Designing a helical minibinder against an Lrp/AsnC family regulator

The site on this target, an Lrp/AsnC family transcriptional regulator, poses a mixed chemical problem. Methionine, leucine and tyrosine side chains lie among polar side chains and backbone groups, and a binder must pay for any water it strips from the polar atoms. All structures and mutation effects here are inferred by computation, not measured.

The target sequence is: MLDSKDKKIMEILQQDASITIRALADRIELTQTPCRERMITLTQNNYMRGPVMLLNKNKLNLHITTFVMIKMCDHYHERNEKLIAEITRMPEVIEFHRTTGICDYVMQVVASDMQHYADIYAHMVKHAGEHCSITTSLSLLELKSTTHLPLSNIG

The starting binder, 81 residues long, is: DDERRRRRERQELLEELDEFIKRKQKFARRYKAAERRADSSSDSSDSEDDEAELEYLEKELERFAKEGDRLFKRLRRAFAR

In silico complex, binder last:
């Protein structure tokens, strides 16, 4: 079971995983040994994994972010399986969801230029067929993007 | 022949879209810089200038959205059969 110190560890680490054990322990009012033991337990129980580095898309020449919605005109099982498999294999697709609402699928795509995006788009059209609606929304301005999860209300 | 024409039209559209992306990138950098200045300014004179800049940029954002809508509509049509 998570306690308040476990939640505080996770809150701090999701903001800055490079924090030293000493600094982390001080902030949660523990010594280093029990702090380390809690971190090991949280990882072993799959509450957290990592660390990983977050990359800067703009500095890496990934200037295009699109949100793509697919509405299937029919739900022919074989076509849907092929579409899902092809999209899932694309490294440019960083989120892919089956959704409720006005569309069947929503995804987030990153690309370096419009030729790159056009190739991704053409690939989707090829597998979705003419009986599907594909809508692209280009991100003009990224107003918020975070990996942080809200932890104040868990528990 | 028709294939060559479609390929040329797609290439021209992609060039227009890439120029649009470059302009959007410059705009986004300008917007983020103006946002940071407005957040950090404590001088009331600078604060009014910073807020006016953001209002101008928000109007420009609407123009970008309309242009983007037209270009991506053309992209959708260019790949329809």
């Amino acid at each position: 079971m998570l306690d308040s110190k476990d939640k505080k560890i996770m809150e701090i680490l999701q903001q800055d995983a490079s924090i030293t054990i000493r600094a982390l322990a001080d902030r949660i009012e523990l010594t280093q040994t029990p702090c380390r033991e809690r971190m090991i337990t949280l990882t072993q129980n799959n509450y957290m994994r990592g660390p990983v580095m977050l990359l800067n898309k703009n500095k890496l020449n990934l200037h295009i972010t699109t949100f793509v919605m697919i509405k299937m005109c029919d739900h022919y099982h074989e076509r849907n399986e092929k579409l899902i498999a092809e999209i899932t294999r694309m490294p440019e697709v960083i989120e892919f969801h089956r959704t409720t609402g006005i569309c069947d699928y929503v995804m987030q795509v990153v690309a370096s230029d419009m030729q790159h995006y056009a190739d991704i788009y053409a690939h989707m059209v090829k597998h979705a067929g003419e009986h599907c609606s594909i809508t692209t929304s280009l991100s003009l301005l990224e107003l918020k993007s975070t990996t942080h999860l809200p932890l104040s209300n868990i528990g | 022949d028709d294939e060559r024409r479609r390929r040329r039209e797609r290439q021209e559209l992609l060039e227009e879209l890439d120029e649009f992306i470059k302009r959007k990138q410059k705009f986004a950098r300008r917007y983020k810089a103006a946002e940071r200045r407005a957040d950090s300014s404590s001088d009331s004179s600078d604060s009014e200038d910073d807020e006016a800049e953001l209002e101008y940029l928000e109007k420009e954002l609407e123009r970008f959205a309309k242009e983007g809508d037209r270009l991506f509509k053309r992209l959708r049509r260019a790949f329809a059969r």

Two binder helices face the site. On the first, Leu14, Leu17, Asp18 and Ile21 gather around target Met114. On the second, Phe72 touches the same methionine, while Leu75 and Phe79 lie further along the target helix that carries it. Each trial mutates the baseline, meaning the best design so far.

Trial 1 combines Y31F, F64H and F72Y. Compared with the baseline, this binder shows a large loss of predicted affinity. Beforehand, Tyr31 rests on target Leu141, Phe64 grazes target Leu140, and Phe72 sits against target Met114, Thr136 and Leu138. The mutant cannot be placed reliably on the target. Burying a new hydroxyl at position 72 may be costly, but the three mutations cannot be separated.

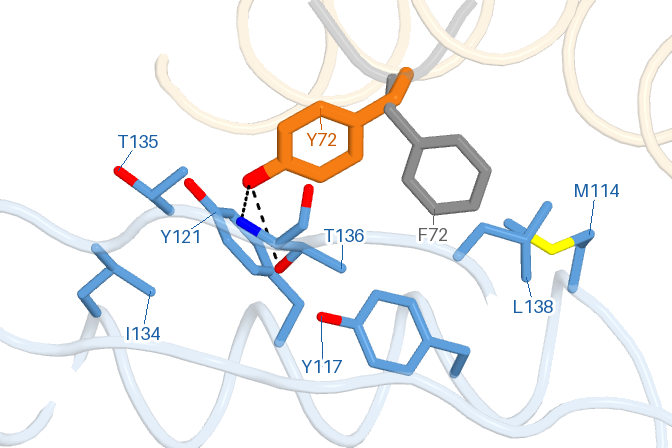
F72Y near target Met114, Thr136 and Leu138, with the old side chain gray, the new one orange and target residues blue. Throughout, dashed lines are the polar contacts of just the one model drawn; the description keeps to bonds found in a majority of the models.

In trial 2, when you put L14D into the binder, predicted affinity falls sharply. Leu14 lies against target Met114, Gln115 and Ala118, and with aspartate no dependable complex emerges. A charged carboxylate probably loses water here without gaining a partner.

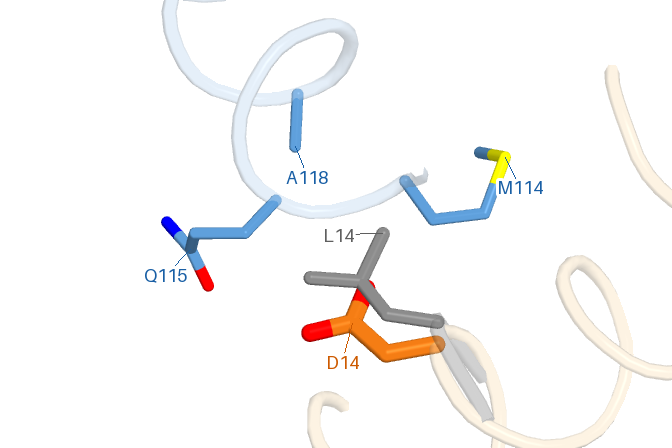
L14D beside target Met114, Gln115 and Ala118.

Trial 3, R76E, is predicted to make the binder bind better. On the second helix, Arg76 hydrogen bonds to target Ser133. Glu76 instead leans on target Tyr121 and bonds to the backbone of target Thr136, while binder Phe72 gains contact with target Tyr117. A carboxylate can accept a hydrogen bond from a strand's backbone amide, which may seat this helix better. R76E joins the baseline.

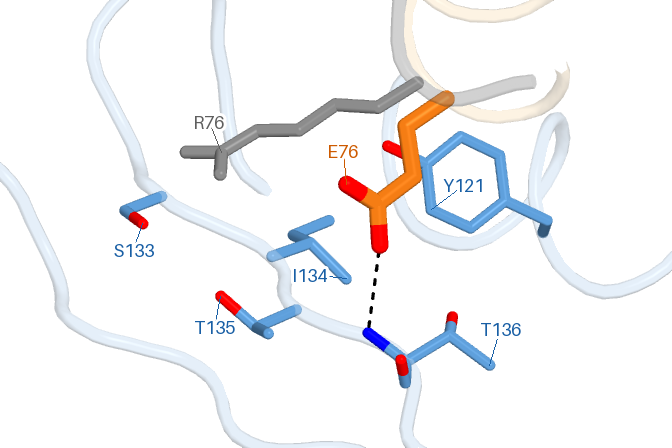
R76E with target Tyr121, Ser133 and Thr136.

Trial 4 is K24R, and the binder carrying it shows essentially no change in predicted affinity. Both side chains reach from the first helix to target Leu140. Arginine adds hydrogen bonds to the target backbone at His63 and Leu140, while binder Gln25 loses one to target Asn58. Extra bonds need not yield a net gain, and Lys24 stays.

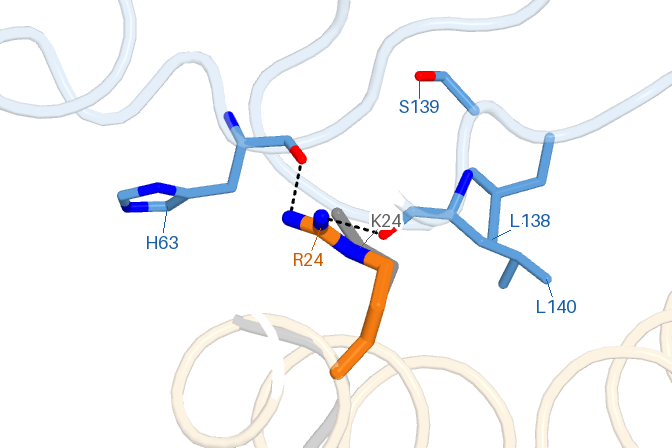
K24R near target His63 and Leu140.

When trial 5 puts L14V into the binder, predicted affinity holds. Valine keeps the leucine's contacts with target Met114 and Gln115. Set beside the aspartate result, this suggests that nonpolar character matters more here than exact size. The baseline keeps Leu14.

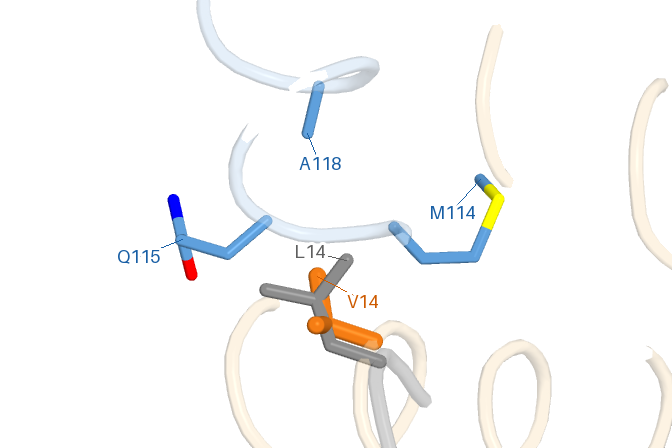
L14V beside target Met114, Gln115 and Ala118.

Trial 6 brings A28P, A65Q and E76Y, which are predicted to make binding far worse. The two alanines only brush the target loop around Leu140, whereas Glu76 bonds to the target backbone. The mutant has no trustworthy bound arrangement. Proline may disrupt the first helix, and tyrosine may fail to replace the carboxylate, but neither cause is isolated.

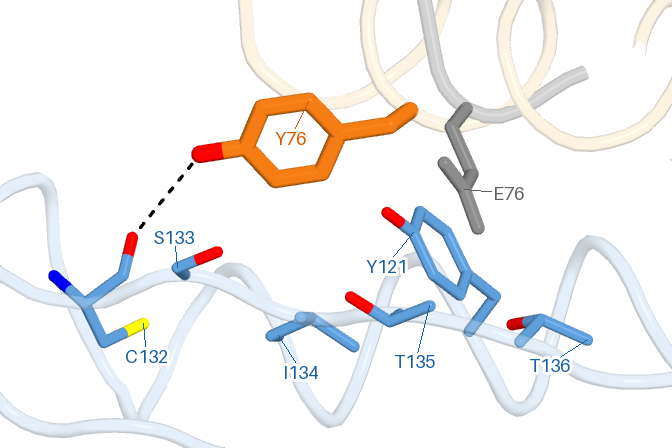
E76Y with target Tyr121 and Thr136.

Trial 7 is I21K, and against the baseline it shows a loss of predicted affinity. Ile21 nestles among target Ile64, Met114 and Leu138, and lysine retains only the first of these contacts. A flexible, charged chain seems a poor substitute for a branched hydrocarbon in this greasy cluster.

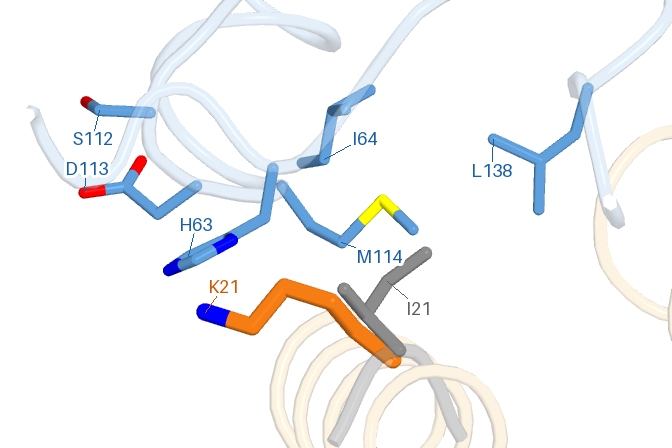
I21K among target Ile64, Met114 and Leu138.

Put L17T into the binder, as trial 8 does, and computed affinity falls. Threonine still touches target Met114, as leucine does, but being shorter and more polar it probably covers the methionine less well. Binder Phe79 also loses contact with target Tyr121.

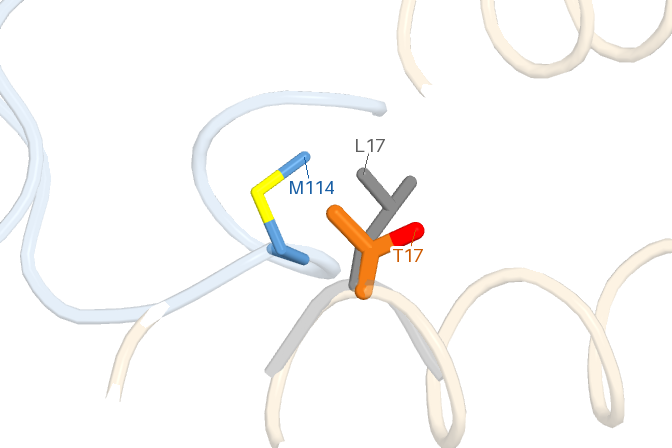
L17T beside target Met114.

In trial 9, Q11V, L17R and F64I together are predicted to make binding much worse. In the baseline, Gln11 skims target Gln115, Phe64 skims target Leu140, and Leu17 presses on target Met114. No convincing complex is found for the mutant. Given the threonine result, a charge at position 17 is the natural suspect, though unproven. The baseline still carries only R76E.

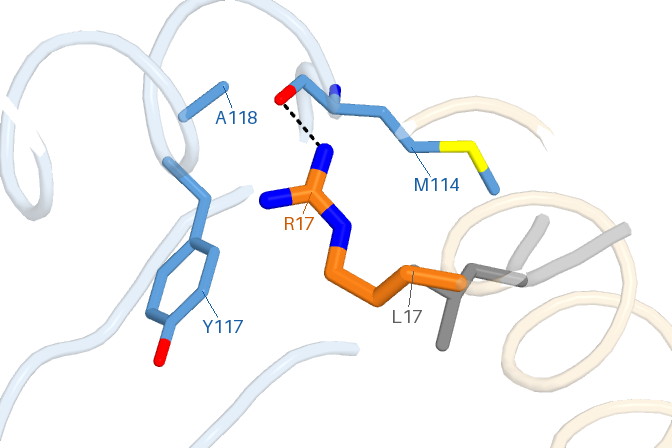
L17R near target Met114, Tyr117 and Ala118.

Trial 10 combines D18N, F64I and L75F. Relative to the baseline, this binder shows a gain in predicted affinity. Asn18 keeps the aspartate's contact with target Met114 and its hydrogen bond to that residue's backbone, and binder position 64 remains marginal. Leu75 touches target Met114 and Tyr117, whereas Phe75 also reaches target Ala118 and Tyr121. The ring's broader coverage of the target helix is a plausible cause, but the credit belongs to the set. All three mutations are carried forward.

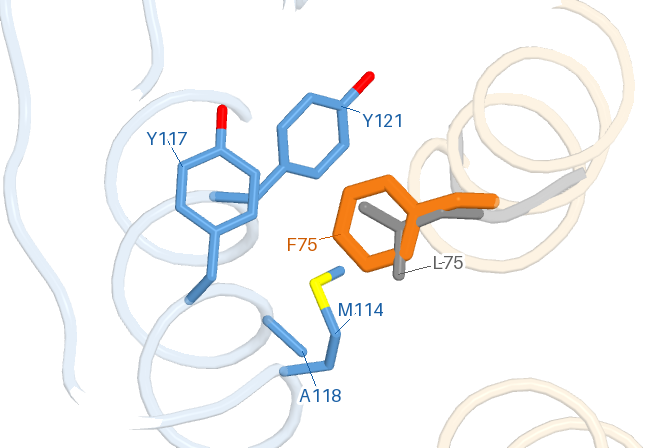
L75F against target Met114, Tyr117, Ala118 and Tyr121.

When you introduce Q25N, K32N and K59R in trial 11, predicted affinity stays about level. Gln25 lies against target His63 and hydrogen bonds to it, while the shorter Asn25 bonds to its backbone. Asn32 gives up the lysine's bond to the backbone of target Glu142, and position 59 has no lasting contact either way. These polar contacts appear negotiable, and the baseline stands.

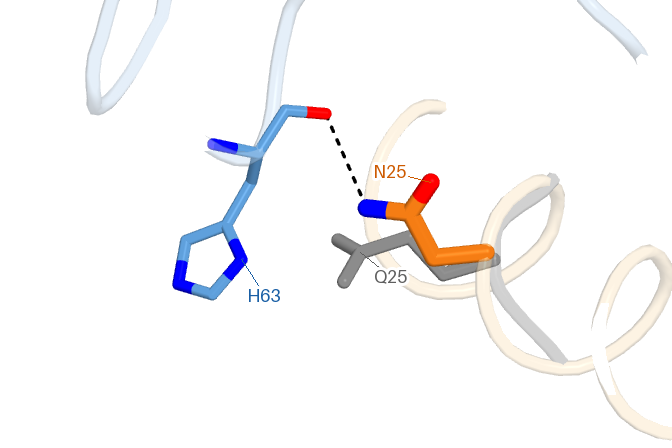
Q25N beside target His63.

Trial 12 brings A28Y, Y31L and F72L, which are expected to make the binder bind worse. Tyr28 makes fuller contact with target Leu141 than alanine does, and Leu31 still touches that residue. Leu72, however, keeps target Leu138 while losing Met114 and Thr136, and binder Lys24 and Lys32 lose their bonds to the target backbone. The smaller side chain at 72 may leave a gap, although its companions could contribute.

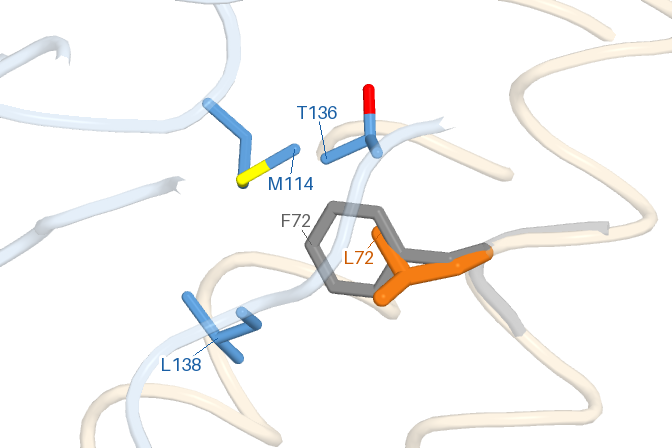
F72L with target Met114, Thr136 and Leu138.

Trial 13 is A80S, and this binder shows about the same predicted affinity as the baseline. Near the end of the second helix, either residue scarcely reaches target Tyr121 and Val125, so the hydroxyl can probably stay in water. Ala80 is retained.

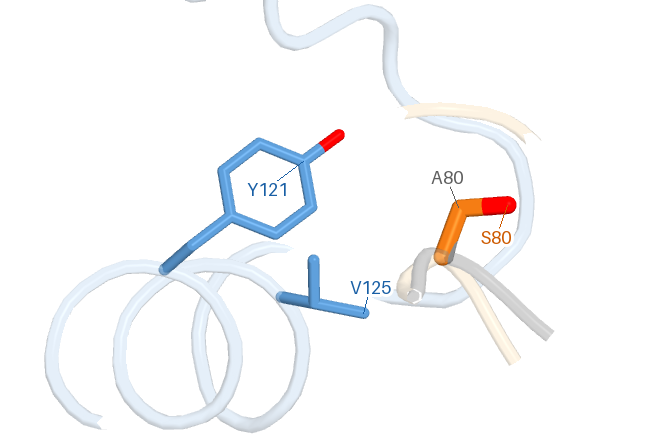
A80S near target Tyr121 and Val125.

With L14A, N18R and I64F put into the binder in trial 14, modelled affinity drops steeply. Ala14 no longer holds against target Met114 and Gln115, and Arg18 loses both the asparagine's packing and its backbone bond at target Met114. Binder position 64 stays peripheral. Alanine may be too small and arginine too bulky, jointly loosening this part of the first helix.

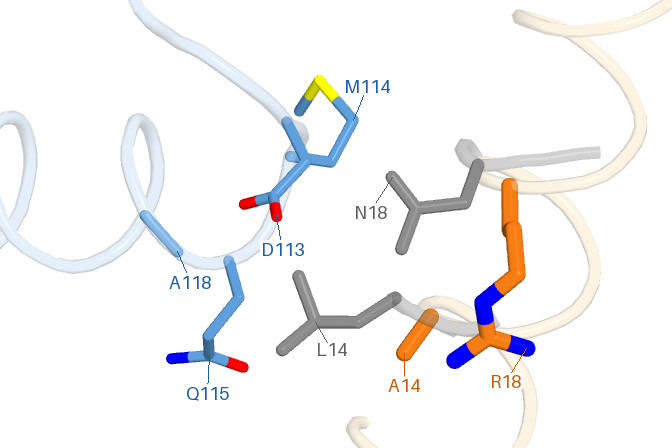
L14A and N18R near target Asp113, Met114, Gln115 and Ala118.

Trial 15, K73A, is predicted to make little difference to binding. Neither lysine nor alanine at this second-helix position makes steady contact with the target, which likely explains the indifference. The mutation is not kept.

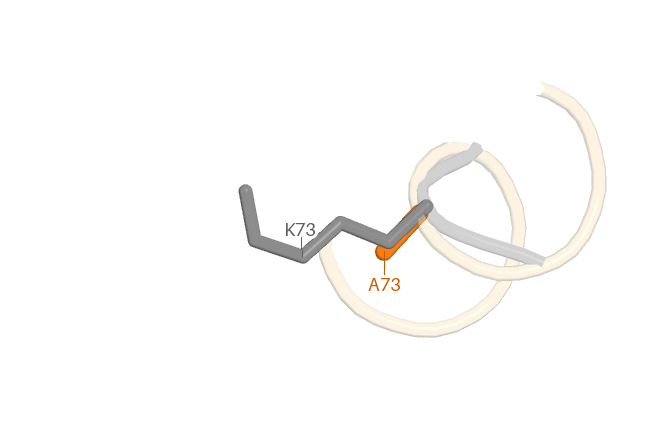
K73A, with no target residue close enough to be drawn.

Trial 16 combines N18H, F72M and E76L. Compared with the baseline, the binder shows a loss of predicted affinity. Met72 preserves the phenylalanine's partners, but His18 loses its hold on target Met114, and Leu76 touches target Tyr121 without bonding to target Thr136. Binder Phe20, Lys24 and Leu61 also shed contacts. Losing the backbone hydrogen bonds from positions 18 and 76 may be the cost, though no single mutation can be blamed.

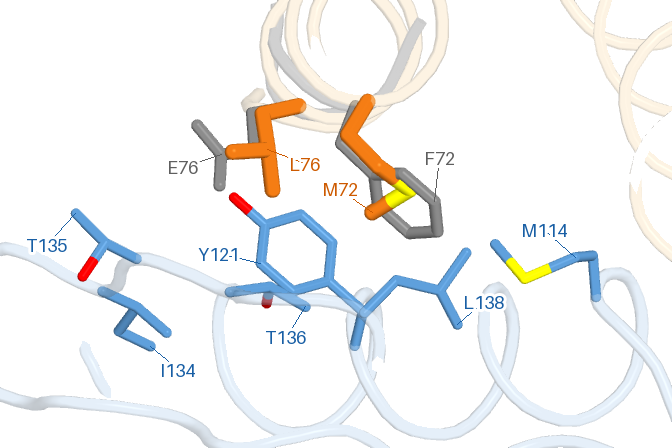
F72M and E76L with target Met114, Tyr121, Thr136 and Leu138.

The best design overall is that of trial 10, carrying D18N, F64I, L75F and R76E, and it is predicted to bind far better than the start.

Its sequence is: DDERRRRRERQELLEELNEFIKRKQKFARRYKAAERRADSSSDSSDSEDDEAELEYLEKELERIAKEGDRLFKRFERAFAR

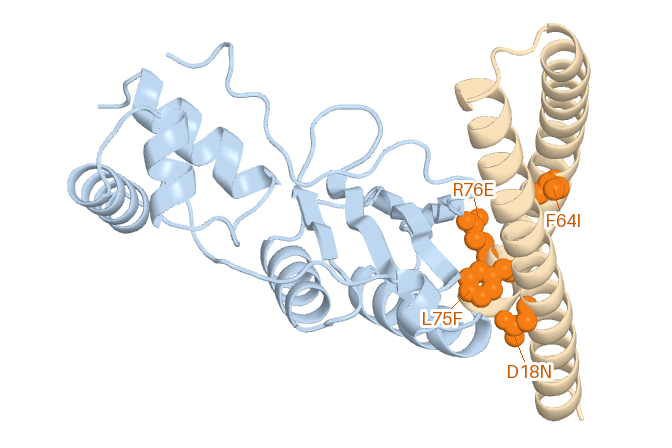
The whole final complex, with the target pale blue, the binder pale orange and side chains that differ from the start as orange spheres.

The predictions favor a binder that surrounds target Met114 with nonpolar side chains: leucine or valine at 14, leucine at 17, isoleucine at 21 and phenylalanine at 72, the last two also reaching target Leu138. They favor aromatic rings at 75 and 79 over target Ala118 and Tyr121, although 72 and 75 change only alongside other mutations and 79 is never varied. Around this core, they favor polar groups that bond to the target backbone, with asparagine or aspartate at 18 and, most clearly, glutamate at 76.

Binder positions 24, 25, 32, 59, 73 and 80 tolerate the substitutions tried. What the predictions discourage is charge or added polarity at 14, 17 and 21 and, less certainly, replacing Phe72, putting proline in the first helix, or giving up the backbone bonds made from 18 and 76.